The starting design was an antibody Fv directed at 3-dehydroquinate dehydratase from Bacillota. All structures and binding outcomes here were computed, not measured.

Target: MKRVLVILGPNLNMVGVREKGVYGDETAESINLQILEHAQKLGYSCEIFQSNHEGDIIDKIHACRGNYDGVVLNAGALTHYSYALHDAIACVRIPFVETHMSNIHAREEFRHKSVIADVCAGQICGFGKFSYFLALDALKNLM

Starting design: VH: QVQLVQSGAEVKKPGASVKVSCKASGYDFPAALTHWVRQAPGQGLEWMGYIFPAMNLIKYNEKFKGKATMTSDTSASTAYMELSSLRSDDTAVYYCARNLEAGRDLDYWGQGTTVTVSS VL: DIVMTQSPSTLSASVGDRVTITCKASQSVRYDLAWYQQKPGKAPKLLISDASYLQSGVPSRFSGSGSGTEFTLTISSLQPDDFATYFCQQYKSYRRTFGQGTKLEIK

Predicted structure:
Amino acid sequence: MKRVLVILGPNLNMVGVREKGVYGDETAESINLQILEHAQKLGYSCEIFQSNHEGDIIDKIHACRGNYDGVVLNAGALTHYSYALHDAIACVRIPFVETHMSNIHAREEFRHKSVIADVCAGQICGFGKFSYFLALDALKNLM
Amino acid sequence: QVQLVQSGAEVKKPGASVKVSCKASGYDFPAALTHWVRQAPGQGLEWMGYIFPAMNLIKYNEKFKGKATMTSDTSASTAYMELSSLRSDDTAVYYCARNLEAGRDLDYWGQGTTVTVSS
Amino acid sequence: DIVMTQSPSTLSASVGDRVTITCKASQSVRYDLAWYQQKPGKAPKLLISDASYLQSGVPSRFSGSGSGTEFTLTISSLQPDDFATYFCQQYKSYRRTFGQGTKLEIK
């Protein structure tokens, strides 16, 4: 059984998106439950970790050695400026899929650059919560 | 709980300056954009620009370059906007609003700061 | 700048009515459009993002639709709390622009 970690960066606990035609709120918690359900369908053991703190995320990435086979990473705003995160990813030598709910390339110019993209196996962005599901599928061929 | 708490109303004479504050709580302030939006009396909303504290990036609506100066204090989780050389047509309510990496909208707004410029 | 034009400027309606507010963009903004509600003396409140996605805590009687240059906000059964001014906003451009507003008044 492959062991997958989903890492969510700063402010991603504040997500409150409602799908078209669905009653009630789709919160970060609801999306996390759907991520876990999708991971289970793929046969993964899956953990979700969220922090607003760069150091916590770096420590969690370092702890991936020998504990996880692949990582889905939405680093939030850290994506655009955290070279410390870049180096942490480079050190652990397991596949990371960089993931964003929005199409960051259609947003402010500073968001077009990912300082972590070159140490990740690939980037999936622009599909809302399905970006996470697609990232989990992508790991299947990388682990 | 997310809050954006702005400084109190200001009454100024033409030619003076004013500095409006916006104190954020309940989220990671430097990792989010803080936008400024004005609303003149009886008018609609007009975007003034944003500040991104984590990268020290500021983007102004061209109309407000030279009028507005945006700054932040990350240790105080506070954004500031200073208006210089005030004129009567600078009379408005000024709002700060949050924009997260995860979204493109302005999902939380401060209560607004009324700036009145009178002769 | 992308000009956002709302219609009507003022709308009178009764509790229980279905109301529709239109927002037109001077060029395509794809789905990059939000709707805000503003009550007198209060800050705007986000209702809908990406043309059709309701924000957390917004009643299900609100809905948004459209893409490109034409968008609608619909309130399926008007409640007393819904009398306010409504603004659309595009964010396809970093230079965000708002519609002029639609004031929804009690009839």

Numbering runs sequentially along each chain. Binder residues carry VH or VL, and unprefixed residues belong to the target.

CDR-H3 sat at the heart of the interface, where VH E101 formed a salt bridge with R111 and a hydrogen bond with H80. CDR-H2 covered a hydrophobic patch of A77, Y81 and F110, while CDR-H1 lay beside N11. VL R96 paired with E108.

The first trial combined VH L33→P and VH F52→L. Both original residues touched F110, and the phenylalanine also met A77 and Y81. Modelled with the target, the variant seemed a far weaker binder. No reliable pose emerged, but proline may have distorted the backbone while leucine covered less of the patch.

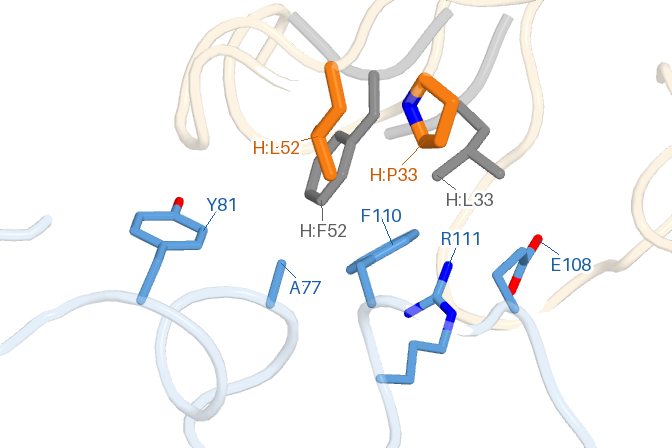
VH L33→P and VH F52→L near A77, Y81 and F110, with old side chains gray, new ones orange and target residues blue. Each close-up shows one of several predicted models, with close polar atoms joined by dashes; a bond that most other predictions lack is treated as absent in the text.

Trial 2 made VH F52→R at that patch, VH L100→F against N11 and M14, and VL Y53→F against R18 and E19. Predicted binding fell sharply. The complex could not be placed with confidence, though a charge in hydrophobic surroundings was a plausible cost.

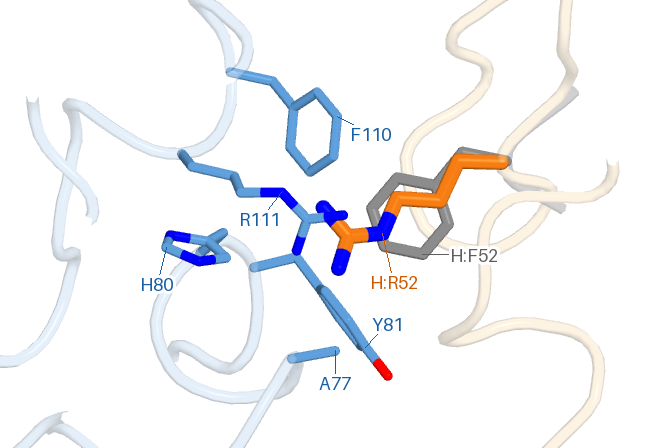
VH F52→R, laid onto the earlier pose, near A77, Y81 and F110.

In trial 3, VH D28→S replaced an aspartate that touched P10 and N52 and hydrogen-bonded to N11 through its backbone. The variant was predicted to bind more tightly and became the best design so far. Serine kept the N11 bond and N52 contact, while VH Y27 settled against N11 and VH A31 against P10. A smaller, neutral residue probably let the loop sit closer.

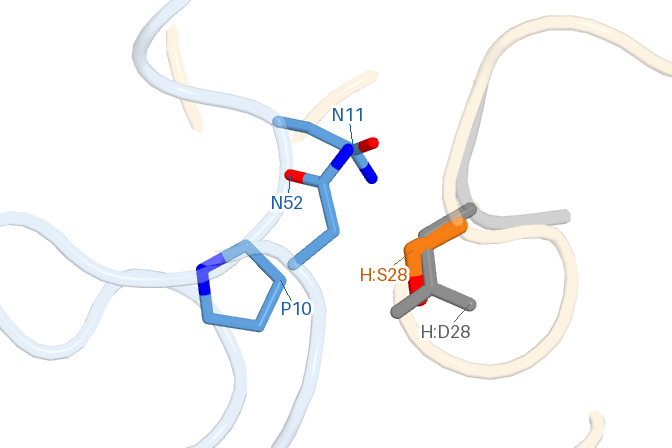
VH D28→S beside P10, N11 and N52.

Trial 4 paired VH Y27→V with VL L54→V. The tyrosine had rested on N11, and the leucine had touched R18 and shared a backbone hydrogen bond with it. The edits were predicted to reduce affinity greatly. Neither valine kept much contact, and VH E101 lost its H80 bond, suggesting that shorter side chains loosened the wider interface.

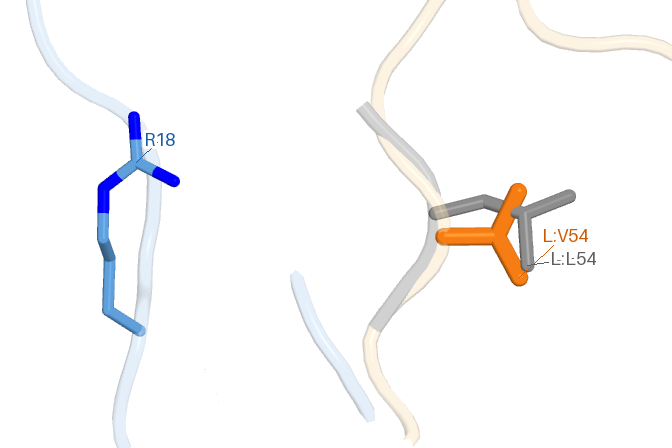
VL L54→V beside R18.

Trial 5 made VH A54→N against Y81, VH L100→Y against N11 and M14, and VL Q55→D, where glutamine had grazed V17 and R18. The modelled variant appeared weaker than the best design so far. Asparagine hydrogen-bonded to Y81, tyrosine bonded to the M14 and V15 backbone, and aspartate paired with R18. However, VH positions 100 and 101 lost their backbone bonds to R107, which may have outweighed those gains.

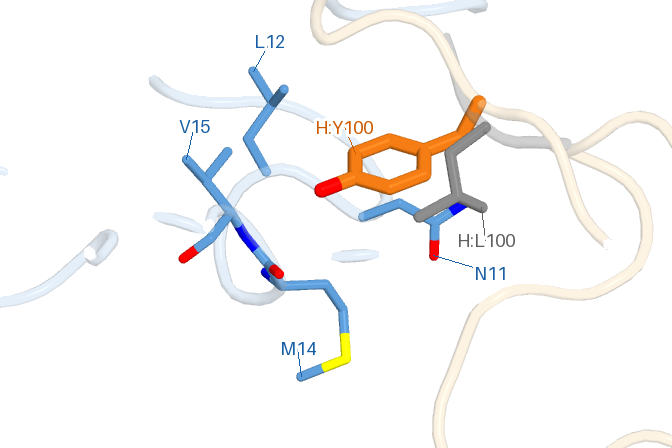
VH L100→Y near N11, M14 and V15.

Trial 6 combined VH L33→H, at a contact with F110, and VH G103→W, where the backbone bonded to R107. Computed binding dropped steeply. Without a dependable pose, neither histidine's polarity nor tryptophan's bulk could be singled out.

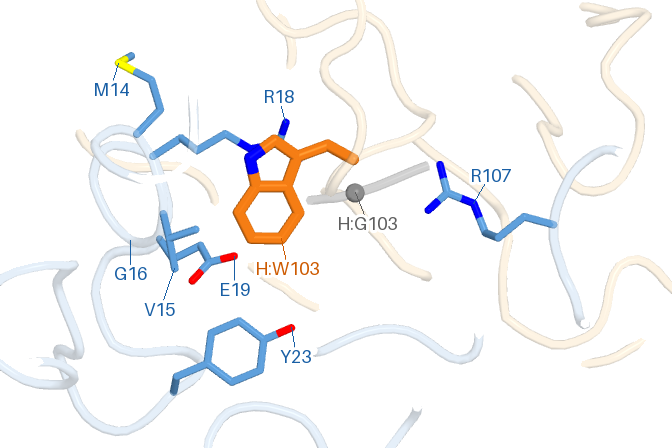
VH G103→W near V15, R18 and R107.

Trial 7 introduced VH A54→Y, VL S49→W and VL S52→Y. The alanine had touched Y81, VL S49 had no lasting contact, and VL S52 had skimmed K20. The variant was expected to bind far less tightly. VH Y54 still met Y81, but the other rings added little, and contacts with N11 and M14 were lost elsewhere. The extra bulk may have disturbed the fit.

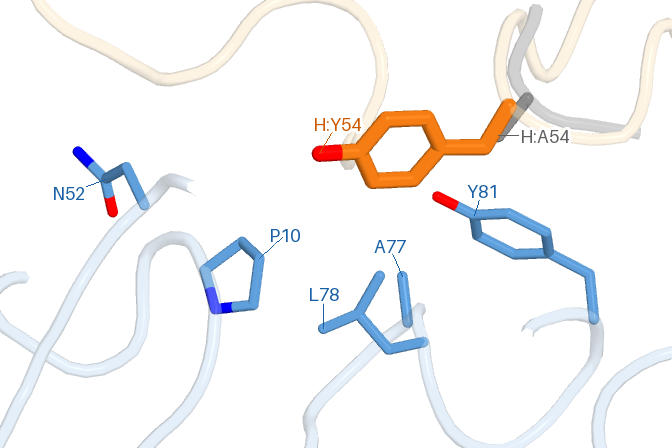
VH A54→Y near A77, L78 and Y81.

Trial 8 made VH Y27→P against N11, plus VL R30→G and VL S52→A, whose original residues only brushed A106 and K20 respectively. The combination was predicted to cut affinity severely. No trustworthy pose resulted, perhaps because proline both removed the ring and constrained CDR-H1.

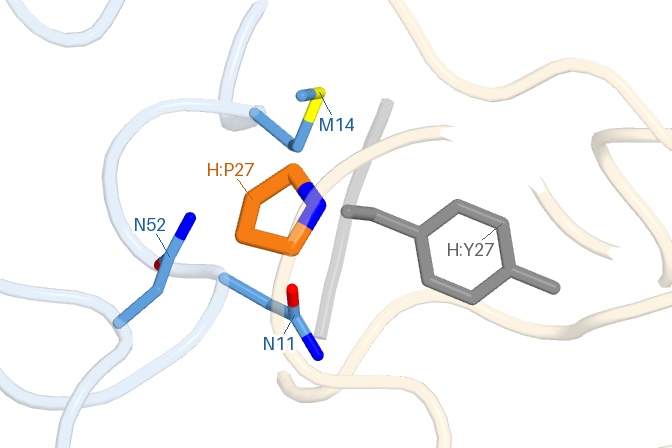
VH Y27→P, laid onto the earlier pose, near N11, M14 and N52.

Trial 9 tested VH G103→L alone, at the glycine bonded to R107. In the model, binding seemed about the same, and the edit was not kept. Leucine preserved the bond and reached V15 and R18, but contacts lost elsewhere with G76, Y81 and F110 may have cancelled the benefit.

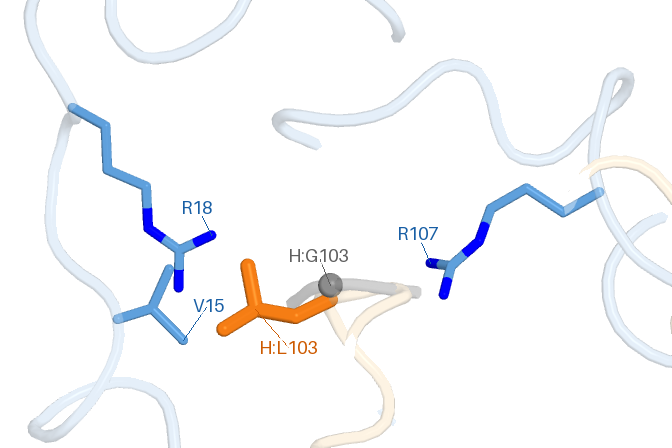
VH G103→L beside V15, R18 and R107.

Trial 10 paired VH G103→Y at that glycine with VH A102→E, where alanine had lightly touched L12, V15 and R107. Predicted binding rose, and both edits were carried forward. Glutamate lay against V15 and M101, hydrogen-bonding to N74, S102 and the backbone of M101 and S102. Tyrosine covered V15 and R18 and bonded to the G16 backbone, while VH D105 gained a salt bridge with R18. Filling a polar pocket probably helped, although neither edit was tested alone.

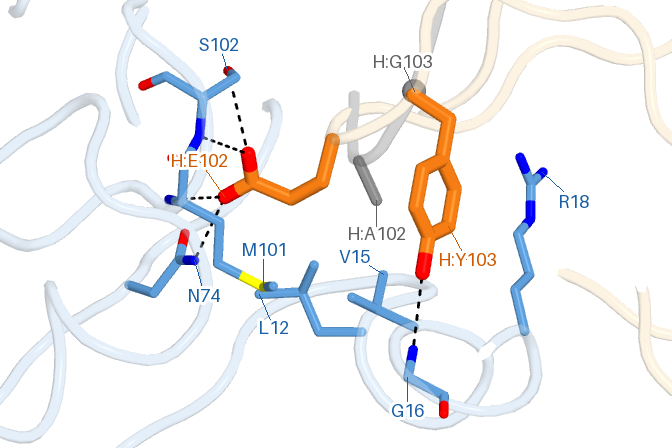
VH A102→E and VH G103→Y among V15, R18, N74, M101 and S102.

Trial 11 made VH N99→E, VH Y103→L and VL R95→P. The asparagine had grazed E108, the tyrosine had lain on V15 and R18, and the arginine had no stable contact. The variant was predicted to bind more tightly and became the best design so far. VH E99 formed salt bridges with R107 and R111, plausibly outweighing repulsion from nearby E108. Leucine kept the packing without the G16 bond, and proline stayed off the target. VL Y94 also gained a hydrogen bond to E108.

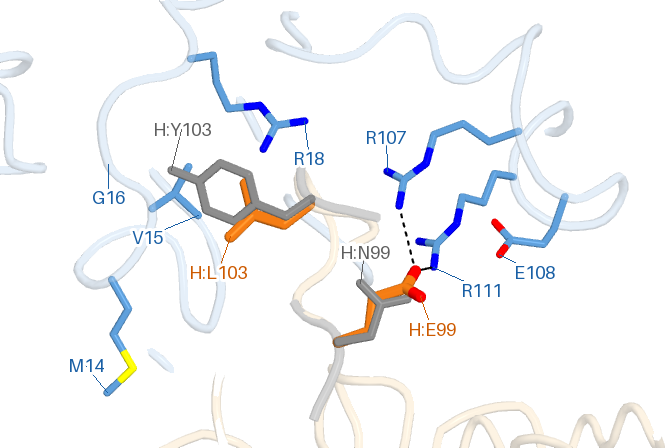
VH N99→E and VH Y103→L near V15, R18, R107, E108 and R111.

Trial 12 combined VH R98→V, at a faint contact with M14, and VH E99→R, at those new salt bridges. The pair was predicted to reduce affinity. The valine made no steady contact, VH R99 sat close to R107, and the pose shifted. Trading attraction for repulsion was the likeliest cause.

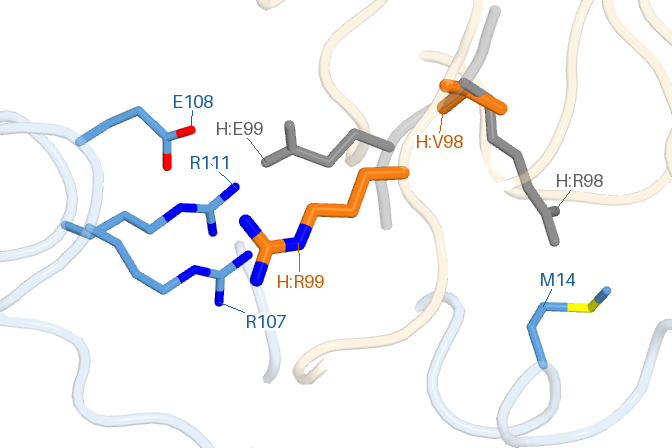
VH R98→V and VH E99→R near M14, R107, E108 and R111.

Trial 13 made VH A32→G, VH E102→W and VL Y31→Q. The alanine had brushed N11, the glutamate had filled the polar pocket, and the tyrosine had no regular partner. The modelled variant looked weaker. Glycine and glutamine changed little locally, while tryptophan lay against N11, L12, M14 and V15. That packing apparently could not replace glutamate's hydrogen bonds.

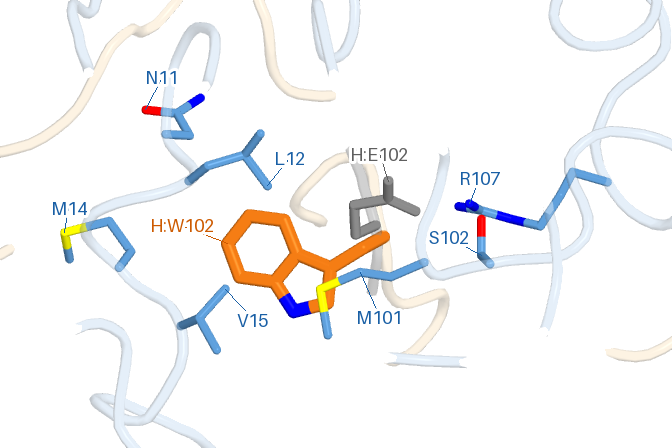
VH E102→W among N11, L12, M14, V15 and S102.

Trial 14 paired VH A32→Y with VL Y53→K, at glancing contacts with N11 and E19 respectively. Computed binding moved far downward. The new tyrosine packed against N11, while lysine found no stable partner. VH Y27 lost both N11 and M14, so the added ring may have displaced it.

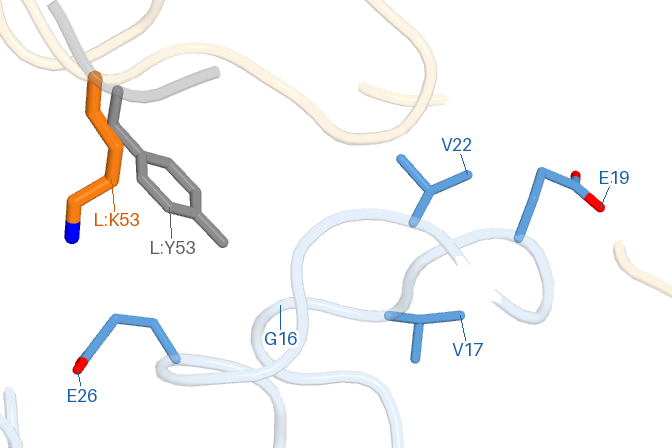
VL Y53→K near V17, E19 and E26.

In trial 15, VH S28→P replaced the serine that touched N52 and bonded to N11 through its backbone. The variant was predicted to bind much less tightly. Proline touched P10, N11 and N52, but the hydrogen bond vanished, as did neighbouring contacts from VH Y27 and VH A31. Proline's missing backbone NH offered a likely explanation.

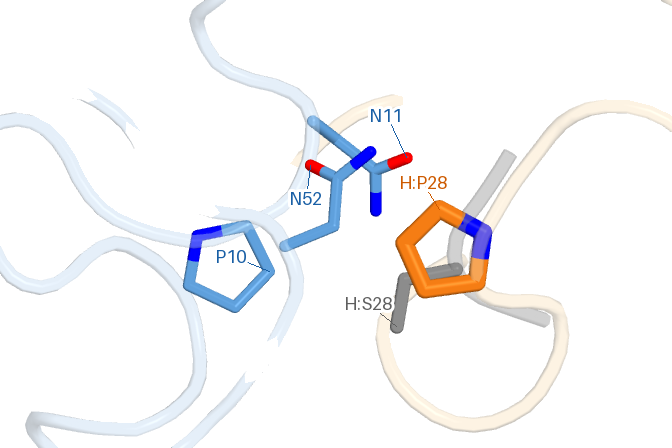
VH S28→P beside P10, N11 and N52.

Trial 16 combined VH R104→H and VL Y94→F. The arginine had rested against the like-charged R107, and the tyrosine had hydrogen-bonded to E108. The edits were predicted to roughly preserve affinity and were not kept. Histidine gained a hydrogen bond to R107, while phenylalanine touched E108 without one, possibly an even trade.

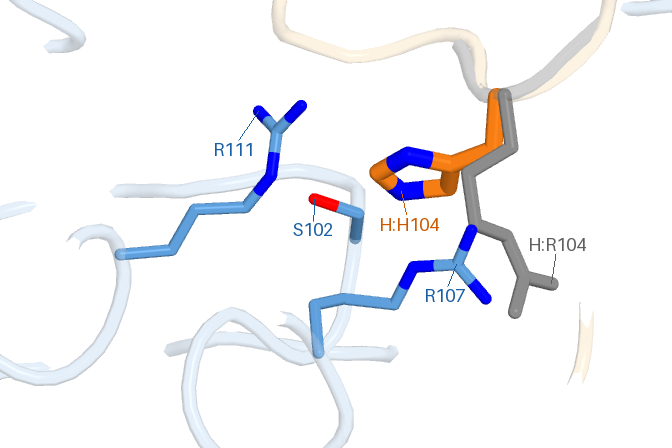
VH R104→H near S102, R107 and R111.

The best design overall came from trial 11 and was predicted to bind far better than the start. It carried VH D28→S, VH N99→E, VH A102→E, VH G103→L and VL R95→P.

Final design: VH: QVQLVQSGAEVKKPGASVKVSCKASGYSFPAALTHWVRQAPGQGLEWMGYIFPAMNLIKYNEKFKGKATMTSDTSASTAYMELSSLRSDDTAVYYCARELEELRDLDYWGQGTTVTVSS VL: DIVMTQSPSTLSASVGDRVTITCKASQSVRYDLAWYQQKPGKAPKLLISDASYLQSGVPSRFSGSGSGTEFTLTISSLQPDDFATYFCQQYKSYPRTFGQGTKLEIK

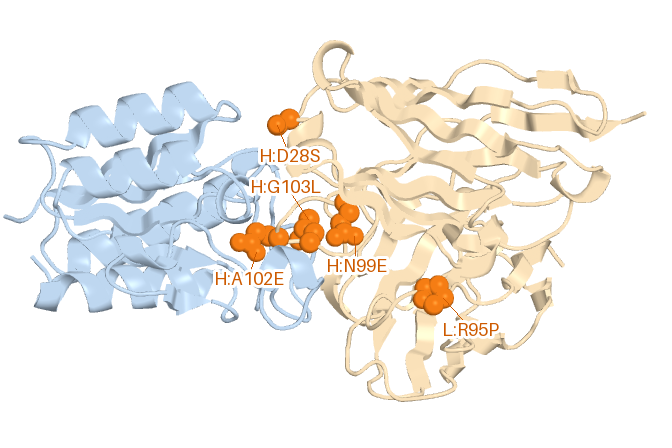
The final complex, with the target pale blue, the binder pale orange and side chains that differ from the start as orange spheres.

Against this target, the predictions favored an acidic CDR-H3: VH E99 and VH E101 facing the R107 and R111 pair, VH E102 in the pocket by N74 and S102, and VH D105 beside R18. Leucines at VH 100 and VH 103 supplied packing, while the loop's backbone held R107.

Around that core, they favored an aromatic VH Y27 on N11 and M14, a small residue with a free backbone NH at VH 28, and hydrophobic cover from VH F52 and its neighbours over A77, Y81 and F110. VL R96 supplied a positive partner for E108.

The clearest thing to avoid was proline at VH 28. Combined edits also argued, less directly, against other CDR-H1 prolines, positive charge at VH 52 or VH 99, and large rings at VH 32, VH 54 or VH 102. Extra contacts did little for predicted binding when they came at the expense of established hydrogen bonds.